# Designing an antibody against a Vibrionaceae DNA repair protein

The target is a DNA repair protein from Vibrionaceae. Its site joins helices and loops from near both ends of the chain, mixing acidic, amide and hydrophobic side chains.

Target sequence: MSEDKTLYSGFEPQMTLDDLMNSQCTLPLSDPDYLSPTPEQIKWLRVYLGLSQAKLGYFLGKTVSPKGCSIVRKWETASDKKEHREIDANAWRRMLYAANLASPEDDIKQVR

The binder is an antibody Fv, starting as: VH: QITLKESGPTLVKPTQTLTLTCTVSGFSVTNYGVHWIRQPPGKALEWLGVIEWNDNKDYNAAFMSRLTITKDNSKNQVVLTMNNMDPVDTATYYCARSYIRRNFLAYWGQGTLVTVSS VL: DIQMTQSPSSLSASVGDRVTITCKASQDISNKLAWYQQKPGKAPKLLIYDASTRATGVPDRFSGSGYGTDFTFTISSLQPEDIATYFCQQYESSPVTFGQGTKLEIK

Folding the sequences together gives this model.
Amino acid sequence: MSEDKTLYSGFEPQMTLDDLMNSQCTLPLSDPDYLSPTPEQIKWLRVYLGLSQAKLGYFLGKTVSPKGCSIVRKWETASDKKEHREIDANAWRRMLYAANLASPEDDIKQVR
Amino acid sequence: QITLKESGPTLVKPTQTLTLTCTVSGFSVTNYGVHWIRQPPGKALEWLGVIEWNDNKDYNAAFMSRLTITKDNSKNQVVLTMNNMDPVDTATYYCARSYIRRNFLAYWGQGTLVTVSS
Amino acid sequence: DIQMTQSPSSLSASVGDRVTITCKASQDISNKLAWYQQKPGKAPKLLIYDASTRATGVPDRFSGSGYGTDFTFTISSLQPEDIATYFCQQYESSPVTFGQGTKLEIK
Repeated sequence: MSEDKTLYSGFEPQMTLDDLMNSQCTLPLSDPDYLSPTPEQIKWLRVYLGLSQAKLGYFLGKTVSPKGCSIVRKWETASDKKEHREIDANAWRRMLYAANLASPEDDIKQVR
Repeated sequence: QITLKESGPTLVKPTQTLTLTCTVSGFSVTNYGVHWIRQPPGKALEWLGVIEWNDNKDYNAAFMSRLTITKDNSKNQVVLTMNNMDPVDTATYYCARSYIRRNFLAYWGQGTLVTVSS
Repeated sequence: DIQMTQSPSSLSASVGDRVTITCKASQDISNKLAWYQQKPGKAPKLLIYDASTRATGVPDRFSGSGYGTDFTFTISSLQPEDIATYFCQQYESSPVTFGQGTKLEIK
């Protein structure tokens, strides 16, 4: 009970929803200005969705072990670290859909 | 906290050029798009144009022949210039901020009334 | 240019009433529609974007729905502070265009 009330007490995000809505990582994949999200943007959006790394793994259909979801952890690892892995664009896009920061209908219209 | 504020003359004579300045705080004009919108008294809002974070501009075709939007990154300002003013151009002029490719307007200035008359 | 037509142009309702305003686009705008509240002498305030998403800090009594050309804005239980003019806006294509507004009064 008490740990649920303190879910984000030790976390001070450097980013706001405003910053993410204005980010190139929310552009359609077909947009020439699209850029992949940073580890910090991925973590921020996961926390915003209210998901642990394991639950995000389940949502995205990734392998999840009792230790959690290793691929999600690697996406959120700083990009200069050996264990860092770039998130696949479609996994990122699905997170954006869940947060209402992107729309499948818009993505279809962009390429028509 | 994000603010936008319009400044410039409140009275302009017909045929003169209007210059309005939007001074912003809490964000950089190098990161966000800033729009100009006007509202004639008792009438609907009219979109004039936008200058994007990357300096791309898009103008309403109805005003394009006499409208220029520029920005000064060092002063964090966006400038509207509108030539050949006419009494029908009397309106409250607003600047507002959008996001990249998301052209709804979450943050507005308070507006400035510009009256065009002899 | 995409024309936005609102109805009704004015509306009178009692505190606690459900209020519904509609906006019709002259062509398909998908979900690229926003709703604004404007009080006399003030700038518009964003309430809803992407047809149904409430902006930060907007009370739950405000909602929006629709896709394509027909859109609805609803106040589920009218409050005295909701006296204002309400506008829709499309942002599917340039130029961005606004509805003519609906003036809401409390009787």

Numbering runs sequentially along each chain, with binder residues marked heavy-chain or light-chain. Every structure and effect described here comes from computational prediction, not measurement.

## The heavy-chain loops and their surroundings

Problem: What does alanine in place of heavy-chain Ile100 do?

Solution: Predicted affinity falls steeply. This CDR-H3 isoleucine rests against target Asn22 and Leu27, while its backbone hydrogen-bonds to Asn22. The variant cannot be placed reliably, which suggests that the hydrophobic bulk helps seat the loop.

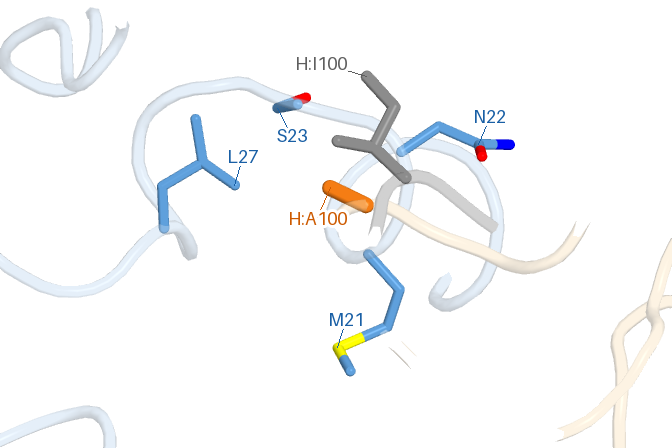
Alanine in place of heavy-chain Ile100 near target Asn22 and Leu27, with the old side chain gray, the new one orange and target residues blue. Each close-up shows one of several predicted models, with close polar atoms joined by dashes; the text follows the consensus of the predictions, so the two can differ.

Problem: How does arginine in place of heavy-chain Tyr32 fare?

Solution: Predicted affinity is lower. Arginine keeps this CDR-H1 position against target Asn22 and adds salt bridges to Asp18 and Asp19, but heavy-chain Arg102 loses its packing with target Met21. The new charge pairs may not repay the cost of shedding water.

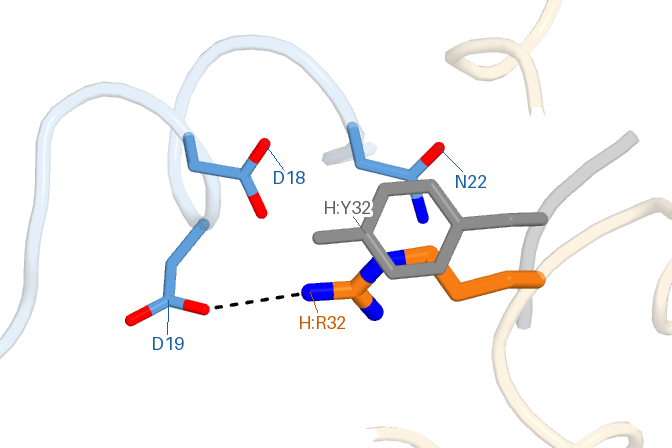
Arginine in place of heavy-chain Tyr32, with target Asp18, Asp19 and Asn22.

Problem: What about arginine in place of heavy-chain Tyr99, in CDR-H3?

Solution: Predicted affinity decreases. Tyrosine hydrogen-bonds to target Asp18 and lies across Asp18, Met21 and Asn22. Arginine forms a salt bridge with Asp18 but packs only against Met21, and neighbouring contacts to target Leu101 and Met21 disappear. Charge seems a poor replacement for the ring.

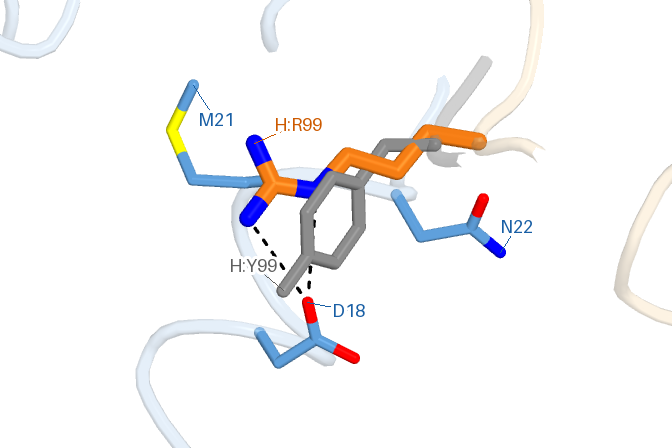
Arginine in place of heavy-chain Tyr99, with target Asp18, Met21 and Asn22.

Problem: What follows from combining phenylalanine in place of heavy-chain Tyr32, aspartate in place of heavy-chain Asn56, tyrosine in place of light-chain Ser30 and methionine in place of light-chain Tyr49?

Solution: Predicted affinity rises, and this variant replaces the start as the working design. Heavy-chain Phe32 and light-chain Met49 retain their predecessors' packing against target Asn22 and Met21, respectively. The other substituted positions make little or no contact.

The binder also shifts. Heavy-chain Arg97 trades its salt bridge with target Asp18 for a hydrogen bond to Asn22, which loses its bond to heavy-chain Asn31. Heavy-chain Ile100 gains a backbone-to-backbone bond with target Met21. This new seating may explain the gain, but no single substitution can be credited.

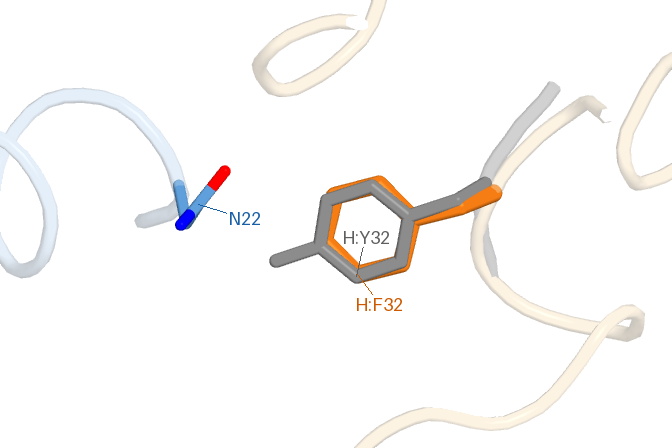
Phenylalanine in place of heavy-chain Tyr32 beside target Asn22, with the old binder laid onto the new pose.

Problem: How does tryptophan in place of heavy-chain Arg102 compare?

Solution: It brings a large predicted loss. This CDR-H3 arginine hydrogen-bonds to the backbone of target Leu101, whereas tryptophan leans on Met21. A flexible, positively charged donor apparently fits better than a bulky ring.

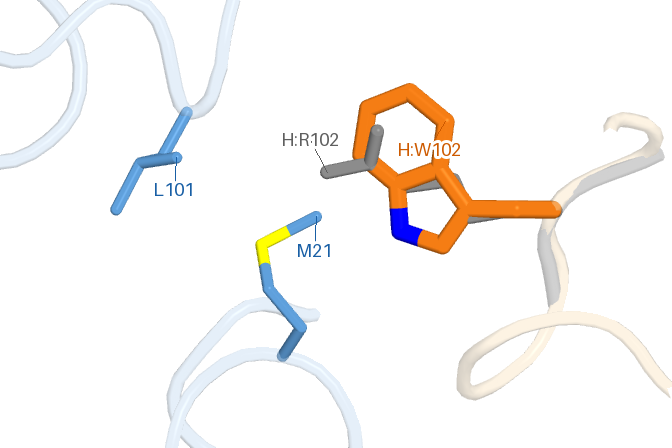
Tryptophan in place of heavy-chain Arg102, with target Met21 and Leu101.

## The light-chain loops

Problem: What happens with tyrosine in place of light-chain Glu92, in CDR-L3?

Solution: Predicted affinity increases, and the substitution is kept. A salt bridge to target Lys109 gives way to a hydrogen bond from the tyrosine's backbone. Light-chain Asn31 now bonds to target Asn100, while light-chain Lys32 bonds to target Ser103 and presses against Asp106. The benefit may therefore come through these neighbours.

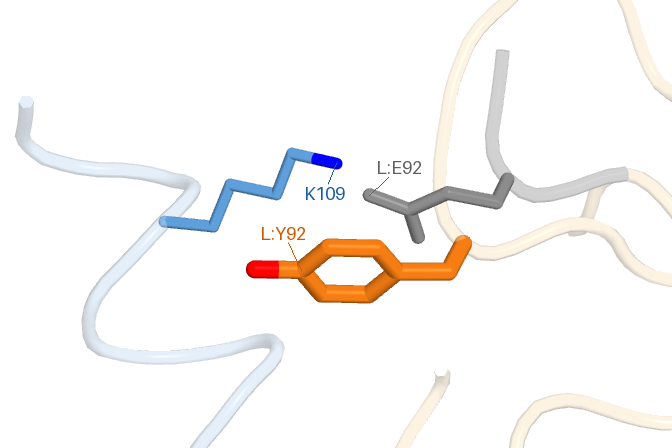
Tyrosine in place of light-chain Glu92, with target Lys109.

Problem: What does leucine in place of light-chain Thr53 do in CDR-L2?

Solution: It is expected to reduce affinity. Threonine hydrogen-bonds to the backbone and side chain of target Asn100. Leucine has no hydroxyl and only grazes target Tyr48, Asn100 and Leu101. The contacts just gained by light-chain Asn31 and Lys32 also vanish.

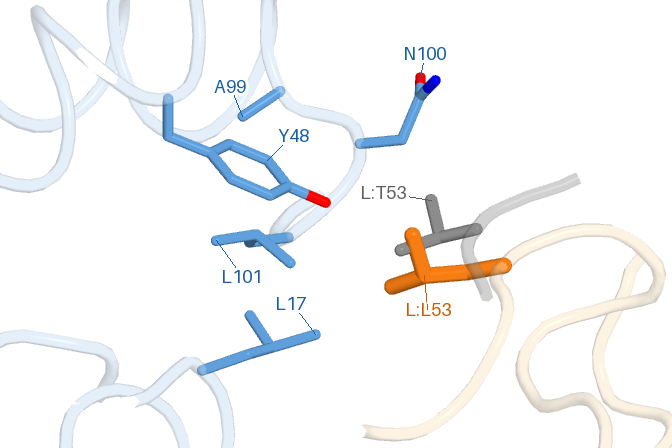
Leucine in place of light-chain Thr53, with target Tyr48, Asn100 and Leu101.

## Around the target's Asp18 helix

Problem: How does a variant fare with tryptophan in place of heavy-chain Glu52, asparagine in place of heavy-chain Tyr99, serine in place of light-chain Tyr30 and tyrosine in place of light-chain Met49?

Solution: Predicted affinity is far lower. Heavy-chain Asn99 still meets target Met21 but lacks tyrosine's bond and packing with Asp18, and heavy-chain position 52 stays without a steady contact. Light-chain Ser30 swaps packing for a hydrogen bond at target Glu105, while light-chain Tyr49 misses target Leu17. Losing heavy-chain Tyr99 is a plausible cause, though it is not isolated here.

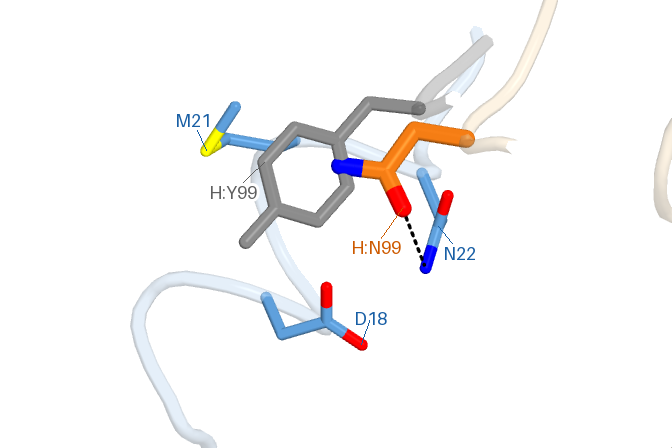
Asparagine in place of heavy-chain Tyr99, with target Asp18, Met21 and Asn22.

Problem: What does alanine in place of heavy-chain Tyr99 do alone?

Solution: Predicted affinity falls sharply. No dependable arrangement of the complex emerges, so new contacts cannot be read. A methyl group presumably cannot replace a side chain that bonds to target Asp18 and covers Met21.

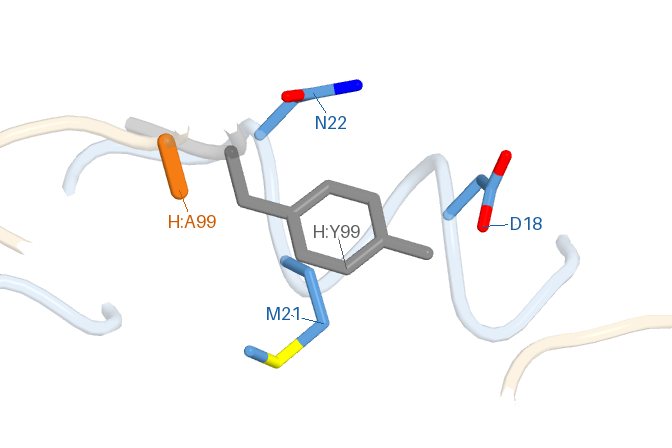
Alanine in place of heavy-chain Tyr99, laid onto the working design's pose near target Asp18, Met21 and Asn22.

Problem: And methionine in place of heavy-chain Tyr99?

Solution: The predicted loss is large. Methionine lies against target Asp18, Met21 and Asn22, but makes no hydrogen bond to Asp18. The binder moves, gaining contacts with target Asp33 while losing the backbone bond between heavy-chain Ile100 and target Met21. Hydrophobic packing alone appears insufficient.

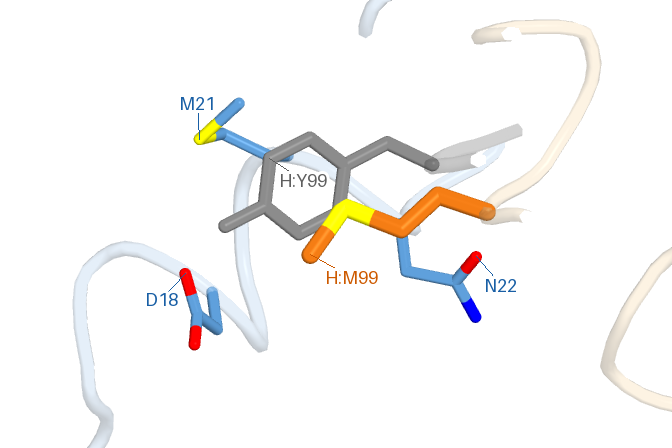
Methionine in place of heavy-chain Tyr99, with target Asp18, Met21 and Asn22.

Problem: What results from histidine in place of heavy-chain Tyr99, together with serine in place of Tyr30, tyrosine in place of Met49 and glutamate in place of Tyr92 on the light chain?

Solution: Predicted affinity decreases greatly. Histidine keeps the bond to target Asp18 and similar packing, yet the binder shifts, and heavy-chain Arg97 and Ile100 lose their bonds to target Asn22 and Met21. The light-chain reversions give up packing against target Glu105 and Leu17, so histidine's share of the loss is unknown.

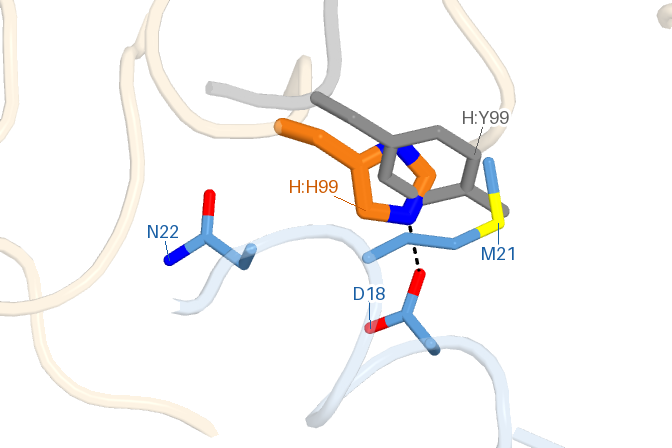
Histidine in place of heavy-chain Tyr99, with target Asp18, Met21 and Asn22.

## Around the target's Asn100 loop

Problem: What is the effect of glycine in place of heavy-chain Arg97, with leucine in place of Asn31, lysine in place of Thr53 and leucine in place of Arg54 on the light chain?

Solution: Predicted affinity is much lower. The variant has no trustworthy placement on the target. It removes the side chains that bond heavy-chain Arg97 to target Asn22, and light-chain Asn31 and Thr53 to target Asn100. Light-chain Arg54 only brushes target Leu17 in the working design. The lost bonds probably matter, but their effects cannot be separated.

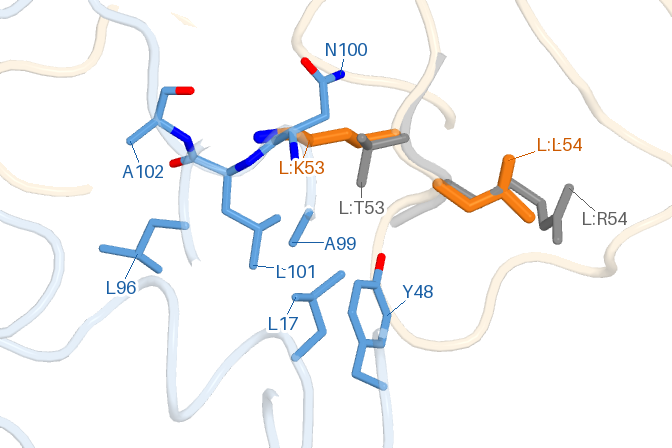
Lysine and leucine in place of light-chain Thr53 and Arg54, laid onto the working design's pose near target Leu17, Tyr48 and Asn100.

Problem: How does arginine in place of light-chain Thr53 fare?

Solution: A large predicted loss follows. Arginine reaches target Tyr48 and the Ala99 backbone with hydrogen bonds, but merely rests against Asn100, where threonine bonds. Light-chain Lys32 and Met49 also lose contacts, suggesting that the long side chain disturbs the surrounding fit.

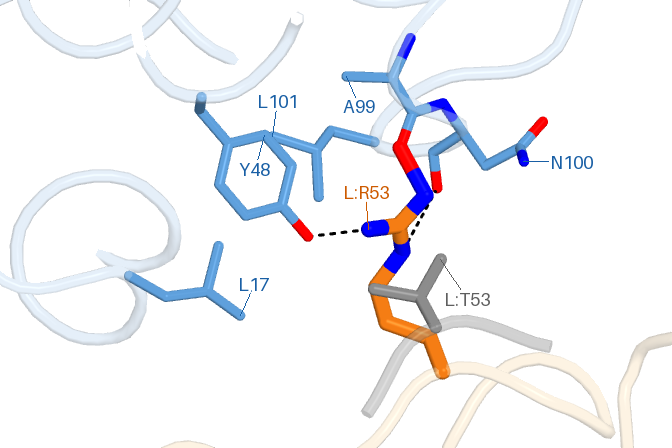
Arginine in place of light-chain Thr53, with target Tyr48, Ala99 and Asn100.

Problem: What about serine in place of light-chain Thr53?

Solution: Predicted affinity falls a long way. Serine keeps the bond to the side chain of target Asn100 but not to its backbone, and light-chain Lys32 loses packing with target Asp106. Threonine's methyl may orient its hydroxyl, although these modest changes do not fully explain so large a loss.

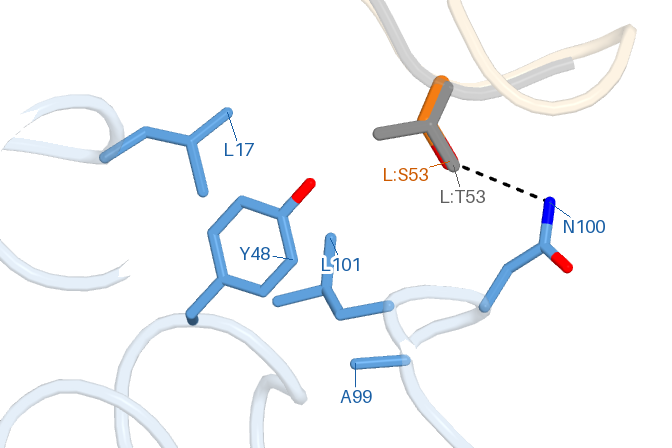
Serine in place of light-chain Thr53, with target Tyr48, Asn100 and Leu101.

Problem: What does asparagine in place of light-chain Asp50 do?

Solution: It is expected to enhance affinity, and it joins the working design. This CDR-L2 position keeps the bond from its own backbone to target Asn100 and adds one to that residue's backbone, although light-chain Lys32 loses packing with target Asp106. The likely reason is that an amide can donate a hydrogen bond to a carbonyl, which a carboxylate cannot.

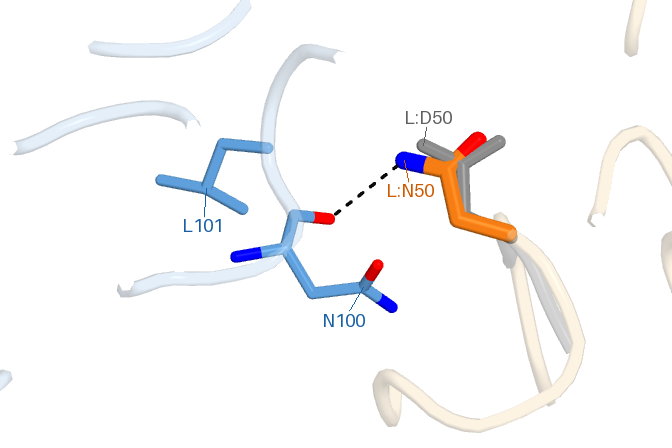
Asparagine in place of light-chain Asp50, with target Asn100 and Leu101.

## CDR-H3 beside the target's Met21

Problem: With light-chain Asn50 present, what does alanine in place of heavy-chain Tyr99 do?

Solution: Predicted affinity is again far lower. Alanine touches target Met21 but loses the bond and packing with Asp18. Heavy-chain Arg102 gains contacts with target Met21 and the Thr26 backbone, evidently without compensating.

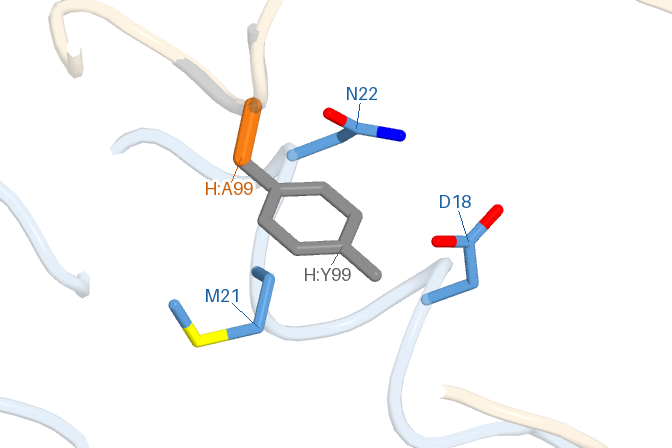
Alanine in place of heavy-chain Tyr99, with target Asp18, Met21 and Asn22.

## The whole interface

The best design carries heavy-chain Phe32 and Asp56 with light-chain Tyr30, Met49, Asn50 and Tyr92. Its predicted affinity is far higher than the start's, and its interface is modelled with confidence.

Final sequence: VH: QITLKESGPTLVKPTQTLTLTCTVSGFSVTNFGVHWIRQPPGKALEWLGVIEWNDDKDYNAAFMSRLTITKDNSKNQVVLTMNNMDPVDTATYYCARSYIRRNFLAYWGQGTLVTVSS VL: DIQMTQSPSSLSASVGDRVTITCKASQDIYNKLAWYQQKPGKAPKLLIMNASTRATGVPDRFSGSGYGTDFTFTISSLQPEDIATYFCQQYYSSPVTFGQGTKLEIK

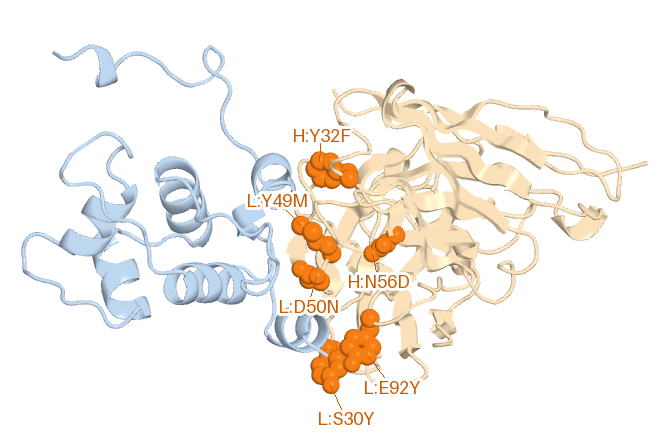
The final complex, with the target pale blue, the binder pale orange and side chains that differ from the start as orange spheres.

On the heavy chain, the predictions favor a CDR-H3 that combines shape with hydrogen bonding. Position 99 calls for tyrosine against target Asp18 and Met21, position 100 for isoleucine's bulk against target Asn22 and Leu27, and position 102 for arginine over tryptophan. Heavy-chain Arg101 pairs with target Asp31 and Asp33, though no variant tests it.

On the light chain, they favor compact polar side chains facing target Asn100, namely asparagine at 50 and threonine at 53, along with tyrosine at 92 near target Lys109. They argue against replacing heavy-chain Tyr99 or light-chain Thr53, even with a close relative such as serine for threonine, and against adding arginine simply because the target offers acidic partners.